Q: The target is a WbuC-family cupin fold metalloprotein from Eubacteriales, possibly just one domain of it: MALQALYHDGEGYKPLVLTKEWQLAQLNTCESQYPENIKMLDQHDFTDETFTLVKGRAVLLTYDEKTKKGYLTVMQQGITYNVPQMVWHNIAMDQDTTVMITEGRDAHLKGFAQIPIPNEFYHSLQKKIETLWR

The starting binder is an 84-residue minibinder: SKTREELLELFEEAIEELKEFVEEYAKDKNNEEDSDTFEQVKEFYELVSSQYEEFKKAKDSPEVRRQARRQIRSIRLYLSFLRQ

In silico complex, binder last:
């Protein structure tokens, strides 16, 4: 039988389907993704990254370096959000949260850049996220 | 476009500018109130220093050079935020 049933029951990011071109992963809550611990933004230059909320609560962070504006998007269960390549981003997750991710092969290991969240965007970030997802 | 050797030089220059900022920040007593910013800058310096060491030992390739350009740009972008 060729069917694969795949699941990640641990913390953090785990690729479930790896192809030559793309991967599908499951991201479960881990300490680095709690609102109080989000300190960096990531950027991929070769792939979009989709986020689909399966359960729990999550807020997507995006930052436009041209306008110097940050955005917080409250995820809704079952909705897929696409972060286009070159967009600075991160995701804040509440406890017991699961998000499915698709992106280019090995994007979680290489082909990304990081910067600290700019001060204006970082100001009161934890409180803003927690207020938004109540 | 840029060779591995040119990228090594640019990467080292960007890290040195960030290091100088960290050292000047640590000496300025007026920055004591913003210890979170100092820790953020220090953590980023350690991160990009590690990325530079990985670049130095990586086998040269277009992909390795592209990644280095991205990391150098990230340092320059962050420096621009710090200098306002």
């Amino acid at each position: 039988m060729a069917l694969q049933a795949l699941y990640h029951d641990g913390e953090g990011y785990k690729p479930l389907v790896l192809t030559k071109e793309w991967q599908l992963a499951q991201l479960n809550t881990c300490e680095s993704q709690y609102p109080e611990n989000i300190k960096m933004l990531d950027q991929h230059d070769f792939t979009d990254e989709t986020f689909t909320l399966v359960k729990g609560r999550a807020v997507l962070l995006t930052y436009d370096e041209k306008t110097k504006k940050g955005y917080l998007t409250v995820m809704q269960q079952g909705i897929t959000y696409n972060v286009p390549q070159m967009v600075w981003h991160n995701i804040a997750m509440d406890q017991d949260t699961t998000v499915m991710i698709t992106e280019g092969r090995d994007a979680h290991l290489k082909g990304f850049a990081q910067i600290p969240i700019p001060n204006e965007f970082y100001h009161s970030l934890q409180k803003k996220i927690e207020t938004l997802w109540r | 476009s840029k060779t591995r050797e040119e990228l090594l030089e640019l990467f080292e220059e960007a890290i040195e500018e960030l290091k100088e900022f960290v050292e000047e920040y640590a000496k300025d007593k007026n920055n004591e109130e913003d210890s979170d910013t100092f820790e953020q800058v220090k953590e980023f310096y350690e991160l990009v220093s590690s990325q530079y060491e990985e670049f130095k030992k990586a086998k040269d390739s277009p992909e390795v050079r592209r990644q280095a350009r991205r990391q150098i740009r990230s340092i320059r972008l962050y420096l621009s935020f710090l200098r306002q």

Where do they meet?

A: The binder's second and third helices lie against target strands and loops. Binder Gln40, Phe44 and Tyr78 gather around target Pro116, while Leu77 rests on target Trp88. Binder Arg66 and Arg70 form salt bridges with target Asp45, and Arg73 with target Glu65. All structures and outcomes here are computed, not measured.

Q: Each variant mutates the parent, the best binder so far. What does Asp36→Thr/Phe81→Leu do?

A: It is favored by the calculation and becomes the parent. On the third helix, Phe81 lay against target Tyr63 and Pro118, whereas the smaller leucine meets target Lys68. Position 36, on the second helix, has no lasting target contact either way, but neighboring Thr37 gains a hydrogen bond to target Asn119, and binder Gln40 leaves target Pro116. Either mutation could be responsible.

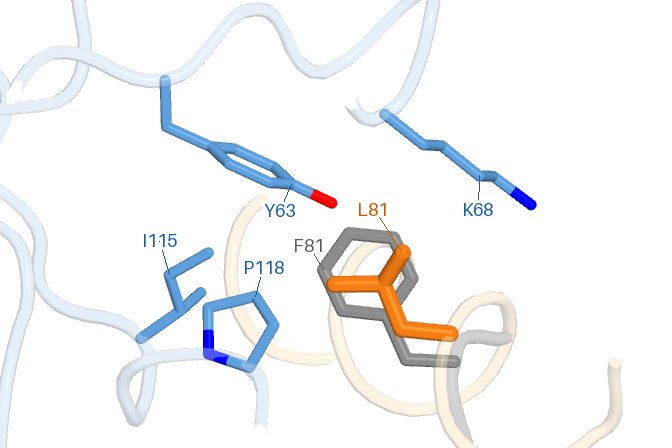
Phe81→Leu near target Tyr63, Lys68 and Pro118, with the old side chain gray, the new one orange and target residues blue. The close-ups each come from a single predicted structure, whose polar contacts are dashed; the text counts only contacts that most of the models share.

Q: What about Leu77→Arg/Gln84→Lys?

A: This variant is predicted to bind more weakly. Leu77 touches target Glu65, Trp88 and Ile115; arginine keeps Trp88 and forms a salt bridge with Glu65, but loses Ile115. At the binder's tail, lysine gives up Gln84's hydrogen bond to target Lys68 and puts like charges together. Binder Glu43 and Arg66 also lose their salt bridges. The new charge pair and some added hydrogen bonds apparently do not repay these losses.

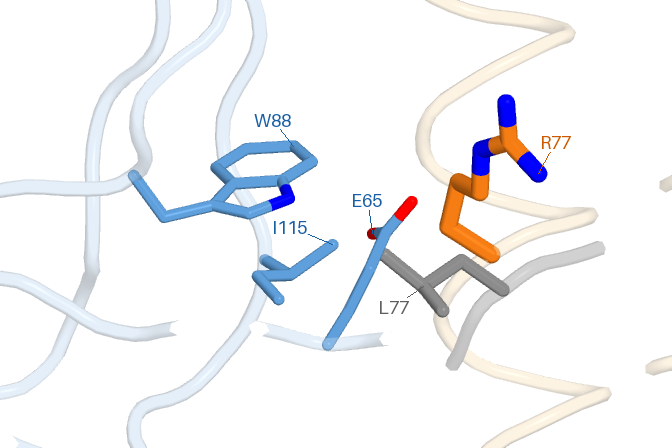
Leu77→Arg beside target Glu65, Trp88 and Ile115.

Q: And Leu77→Phe/Tyr78→Gln?

A: The calculation strongly disfavors it. Phenylalanine keeps the leucine's partners and adds target Tyr63, and glutamine still touches target Pro116, as Tyr78 did. Binder Gln67 loses a hydrogen bond to the backbone of target Gly111. These contacts hardly explain so large a drop, though the ring at 77 may fit awkwardly.

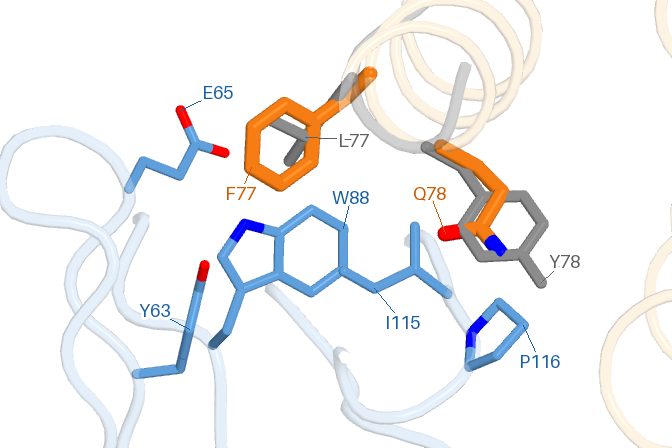
Leu77→Phe and Tyr78→Gln with target Tyr63, Trp88, Ile115 and Pro116.

Q: How does Arg70→Gln/Leu81→Trp fare?

A: Predicted binding is about the same, so the parent stays. Glutamine gives up Arg70's salt bridge to target Asp45 and its contact with Met86, but still hydrogen-bonds to target Gln43 and now reaches Ala113. Tryptophan trades target Lys68 for Tyr63, Ile115 and Pro118. Either the salt bridge is dispensable or the new contacts offset its loss.

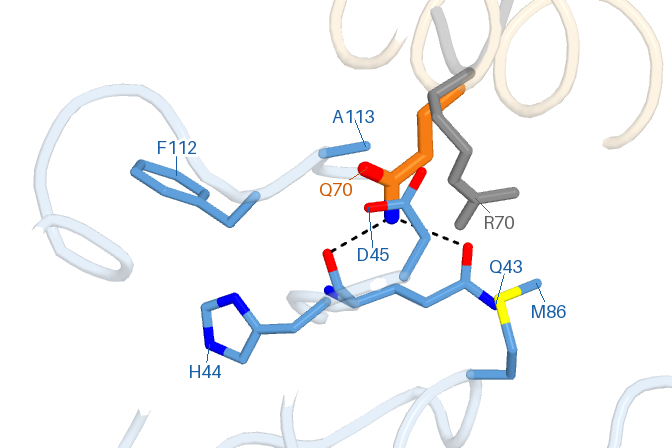
Arg70→Gln among target Gln43, Asp45, Met86 and Ala113.

Q: What happens with Leu47→Met/Tyr78→Ile?

A: Weaker binding is predicted. Methionine on the second helix touches target Gln114 just as leucine did. Isoleucine retains the tyrosine's contact with target Pro116 and adds Ile115. With no partner lost, the contacts leave the decline unexplained.

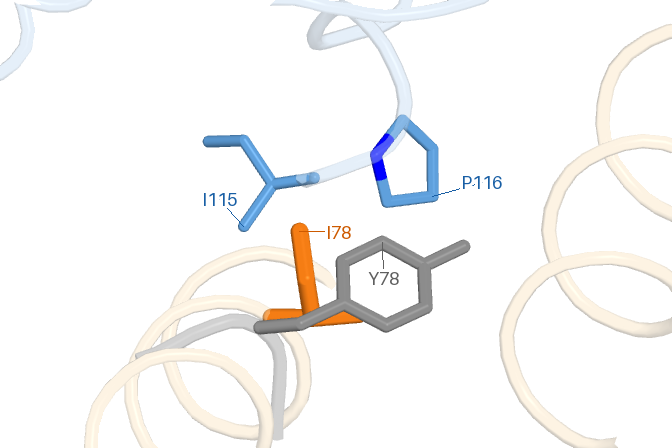
Tyr78→Ile next to target Ile115 and Pro116.

Q: What is the result of Tyr78→Lys/Gln84→Asn?

A: It is heavily disfavored, and the calculation cannot place the binder reliably, so there are no new contacts to read. In the parent, Tyr78 covers target Pro116 and Gln84 hydrogen-bonds to target Lys68. A positive charge near that lysine, or a shorter amide that cannot reach it, might be the trouble, but both are guesses.

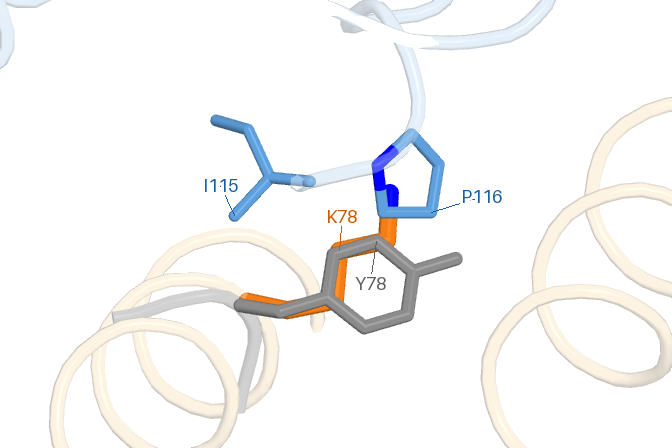
Tyr78→Lys with target Ile115 and Pro116.

Q: And Arg66→Phe/Arg70→Leu, both on the third helix?

A: The variant is predicted to bind much more weakly. Both new side chains touch target Asp45, and leucine also meets target Phe112 and Ala113, but neither can replace the arginines' salt bridges. The hydrogen bond to target Gln43 disappears, as do binder Gln67's bonds to the target backbone at Gly111 and Phe112. Surrounding Asp45 with nonpolar groups and leaving it no positive partner is plausibly costly.

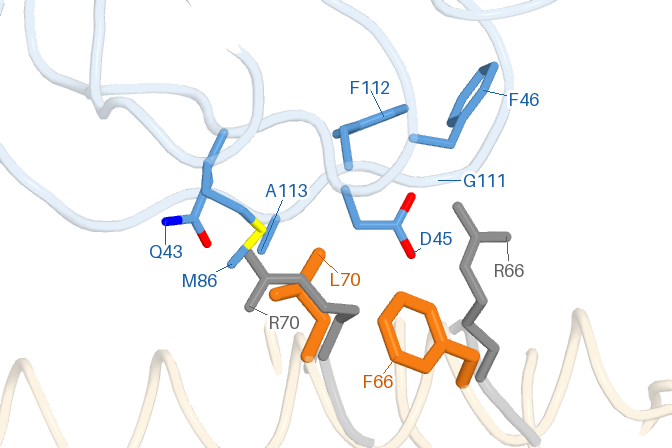
Arg66→Phe and Arg70→Leu around target Gln43, Asp45, Phe112 and Ala113.

Q: What does Gln40→Phe/Ser74→Ala give?

A: Tighter predicted binding, and this variant takes over as parent. Gln40, on the second helix, only grazed the target, whereas phenylalanine settles against target Lys39, Ile117 and Tyr122. An aromatic ring suits the nonpolar surface these side chains offer. Position 74 only brushes target Trp88 before and after, though alanine generally stabilizes a helix better than serine. The contacts point to Phe40, but its effect is not isolated.

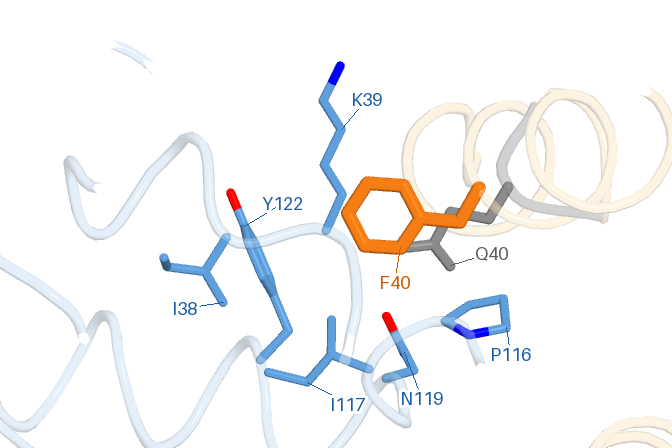
Gln40→Phe beside target Lys39, Ile117 and Tyr122.

Q: How about Tyr78→Glu/Leu81→Met?

A: The calculation sees little difference, and neither mutation is kept. Glutamate still lies against target Pro116, while methionine exchanges target Lys68 for Tyr63 and Pro118. Despite the earlier declines involving position 78, an aromatic ring there does not appear essential, at least in this parent.

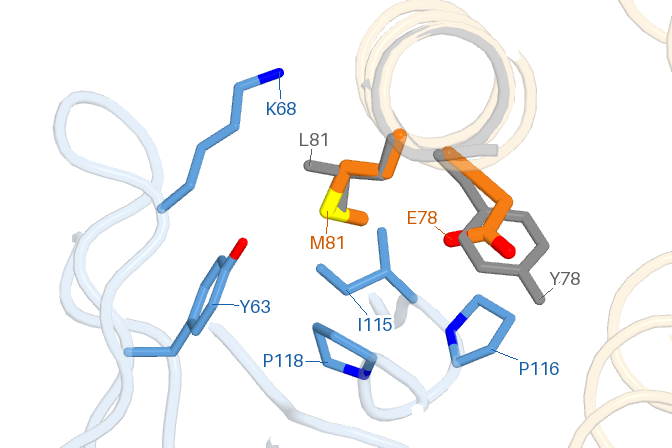
Tyr78→Glu and Leu81→Met near target Tyr63, Lys68, Pro116 and Pro118.

Q: And Glu43→Asp/Tyr78→Met?

A: This comes out level with the parent in the prediction. The shorter aspartate on the second helix loses Glu43's salt bridge to target Lys39. Methionine takes the tyrosine's place on target Pro116, and binder Val41 and Thr37 pick up contacts with target Pro116 and Asn119, respectively, which may compensate.

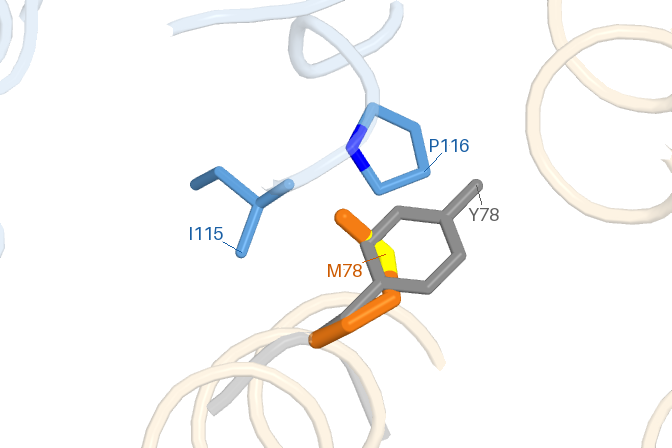
Tyr78→Met alongside target Ile115 and Pro116.

Q: What comes of Leu47→Ile/Arg70→Leu?

A: The pair is predicted to bind more tightly and is carried forward. Position 47 shifts from target Gln114 to the more hydrophobic Met40. Leu70 gives up the arginine's salt bridge to target Asp45 and its hydrogen bonds to Gln43, but nestles among Asp45, Met86, Phe112 and Ala113. Unlike in the earlier Leu70 variant, binder Arg66 remains to pair with Asp45. That suggests a nonpolar residue suits position 70 while the acid has another partner, although Ile47 and the changed parent may also matter.

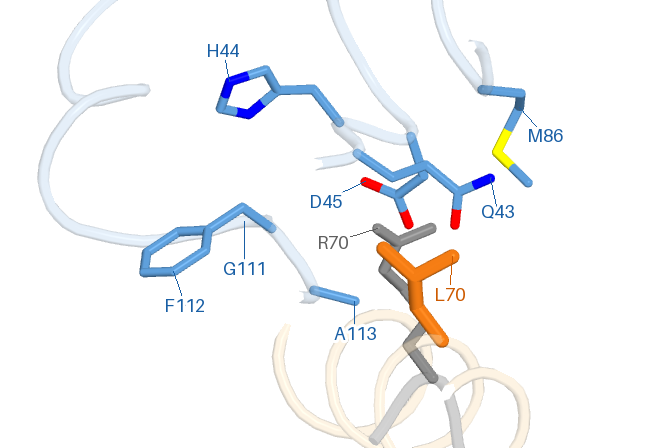
Arg70→Leu among target Asp45, Met86, Phe112 and Ala113.

Q: What about Glu43→Ile/Gln51→Lys, both on the second helix?

A: Predicted binding hardly moves, so the parent stands. Isoleucine loses the salt bridge to target Lys39 but stays in contact with both Lys39 and Met40. Position 51 only skims target Phe112 with either side chain. As with Asp43, the bridge to Lys39 looks replaceable.

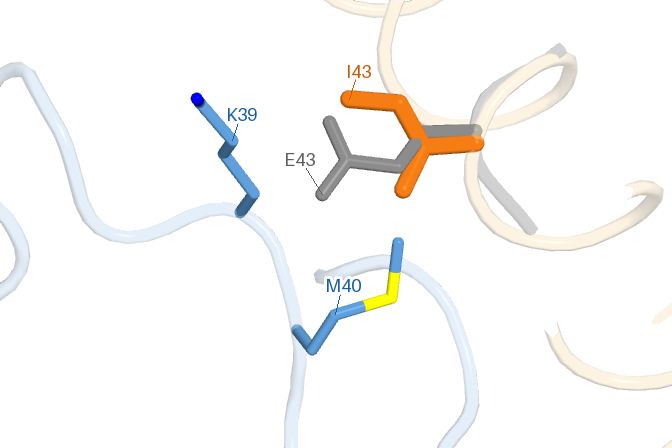
Glu43→Ile against target Lys39 and Met40.

Q: And Gln51→Lys/Gln67→Ser?

A: It is neither favored nor disfavored. Serine, apparently too short, drops Gln67's hydrogen bond to the backbone of target Gly111. Lys51 now bonds to the backbone of target Phe112, while binder Gln71 moves its bond from there to target Gln114. This stretch of target backbone seems to accept different donors.

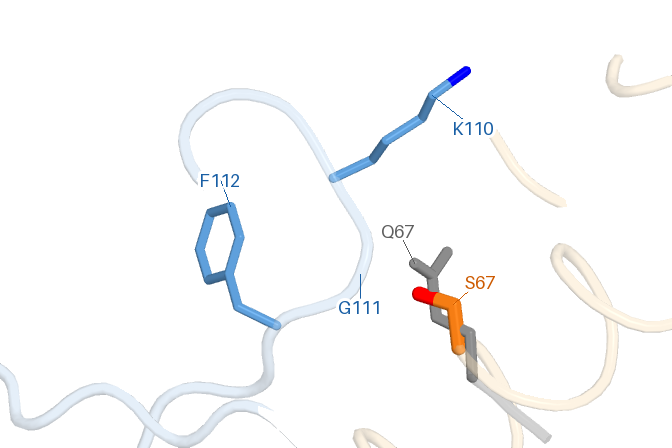
Gln67→Ser near target Lys110, Gly111 and Phe112.

Q: What does Thr3→Ser/Ser35→Ala do?

A: The prediction is essentially unchanged. Position 3 lies in a loop at the binder's beginning and position 35 on its second helix. Neither holds a contact with the target before or after, which fits the outcome.

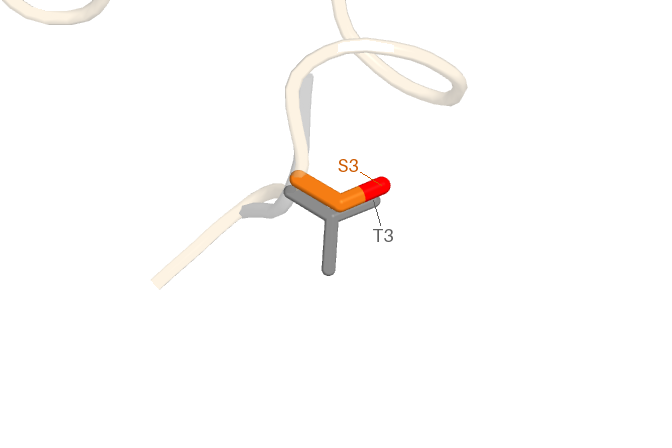
Thr3→Ser, with no target residue near enough to be drawn.

Q: How does Gln67→Glu/Ala74→Tyr turn out?

A: The calculation disfavors it sharply and finds no trustworthy arrangement of the complex. In the parent, Ala74 sits against target Trp88, where a tyrosine probably has no room. Glutamate also cannot donate Gln67's hydrogen bond to the backbone of target Gly111. Serine's loss of that bond was tolerated, so crowding or the added negative charge is the likelier cause.

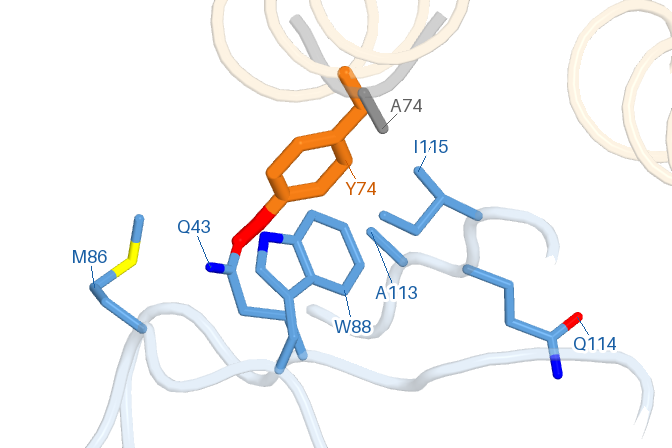
Ala74→Tyr near target Met86, Trp88, Ala113 and Ile115.

Q: And Gln67→Arg/Ala74→Gly?

A: Computed binding is comparable to the parent's, and the mutations are not retained. Arginine replaces the bond to target Gly111 with bonds to the backbone of target Lys110 and Phe112. Glycine has only faint contact with target Trp88, where alanine rested. Position 74 seems to tolerate shrinking.

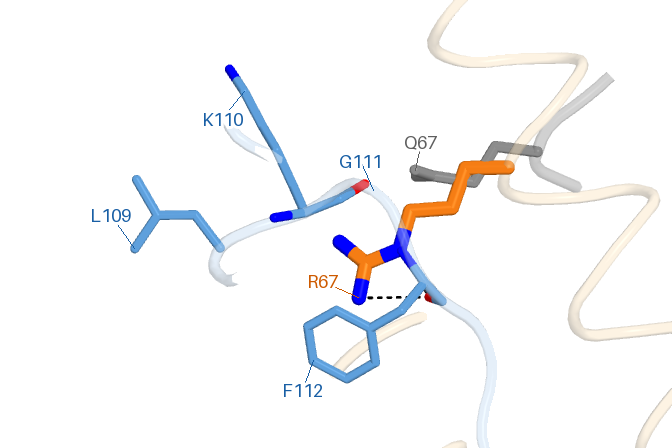
Gln67→Arg beside target Lys110, Gly111 and Phe112.

Q: Which design is best overall?

A: The one carrying Asp36→Thr/Gln40→Phe/Leu47→Ile/Arg70→Leu/Ser74→Ala/Phe81→Leu. It is predicted to bind much more tightly than the start, and its interface is modelled with confidence. Its sequence is: SKTREELLELFEEAIEELKEFVEEYAKDKNNEEDSTTFEFVKEFYEIVSSQYEEFKKAKDSPEVRRQARLQIRAIRLYLSLLRQ

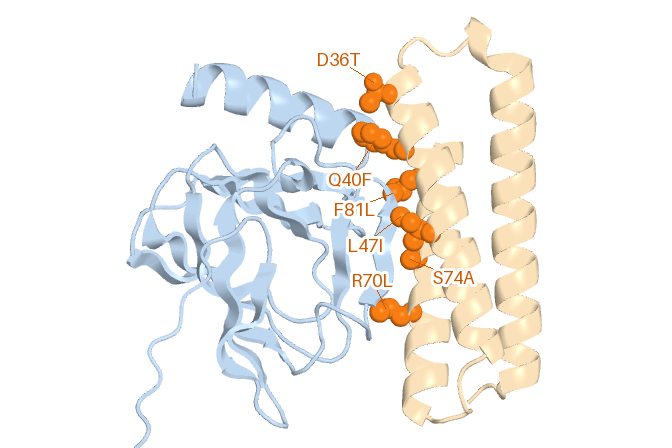
The whole final complex, with the target pale blue, the binder pale orange and side chains that differ from the start as orange spheres.

Q: What does this target want from a binder?

A: The predictions favor nonpolar contact along both helices, bearing in mind that every mutation came paired with another. On the second helix, that means an aromatic ring at 40 against target Lys39, Ile117 and Tyr122, with Phe44 and Ile47 over target Met40. On the third, it means leucine at 70 by target Met86, Phe112 and Ala113, and a small residue at 74 with leucine at 77 against target Trp88.

The favored design also keeps polar partners: binder Arg66 for target Asp45, Arg73 for target Glu65, and hydrogen-bond donors at 67 and 71 for the target backbone around Gly111 and Phe112. Binder positions 43, 51 and 81 are more forgiving. Position 78, over target Pro116, accepts glutamate or methionine, though variants with glutamine, isoleucine or lysine there are disfavored.

The calculations argue against removing both arginines beside target Asp45, putting arginine or phenylalanine at 77, replacing the terminal Gln84, or combining a bulky residue at 74 with an acid at 67.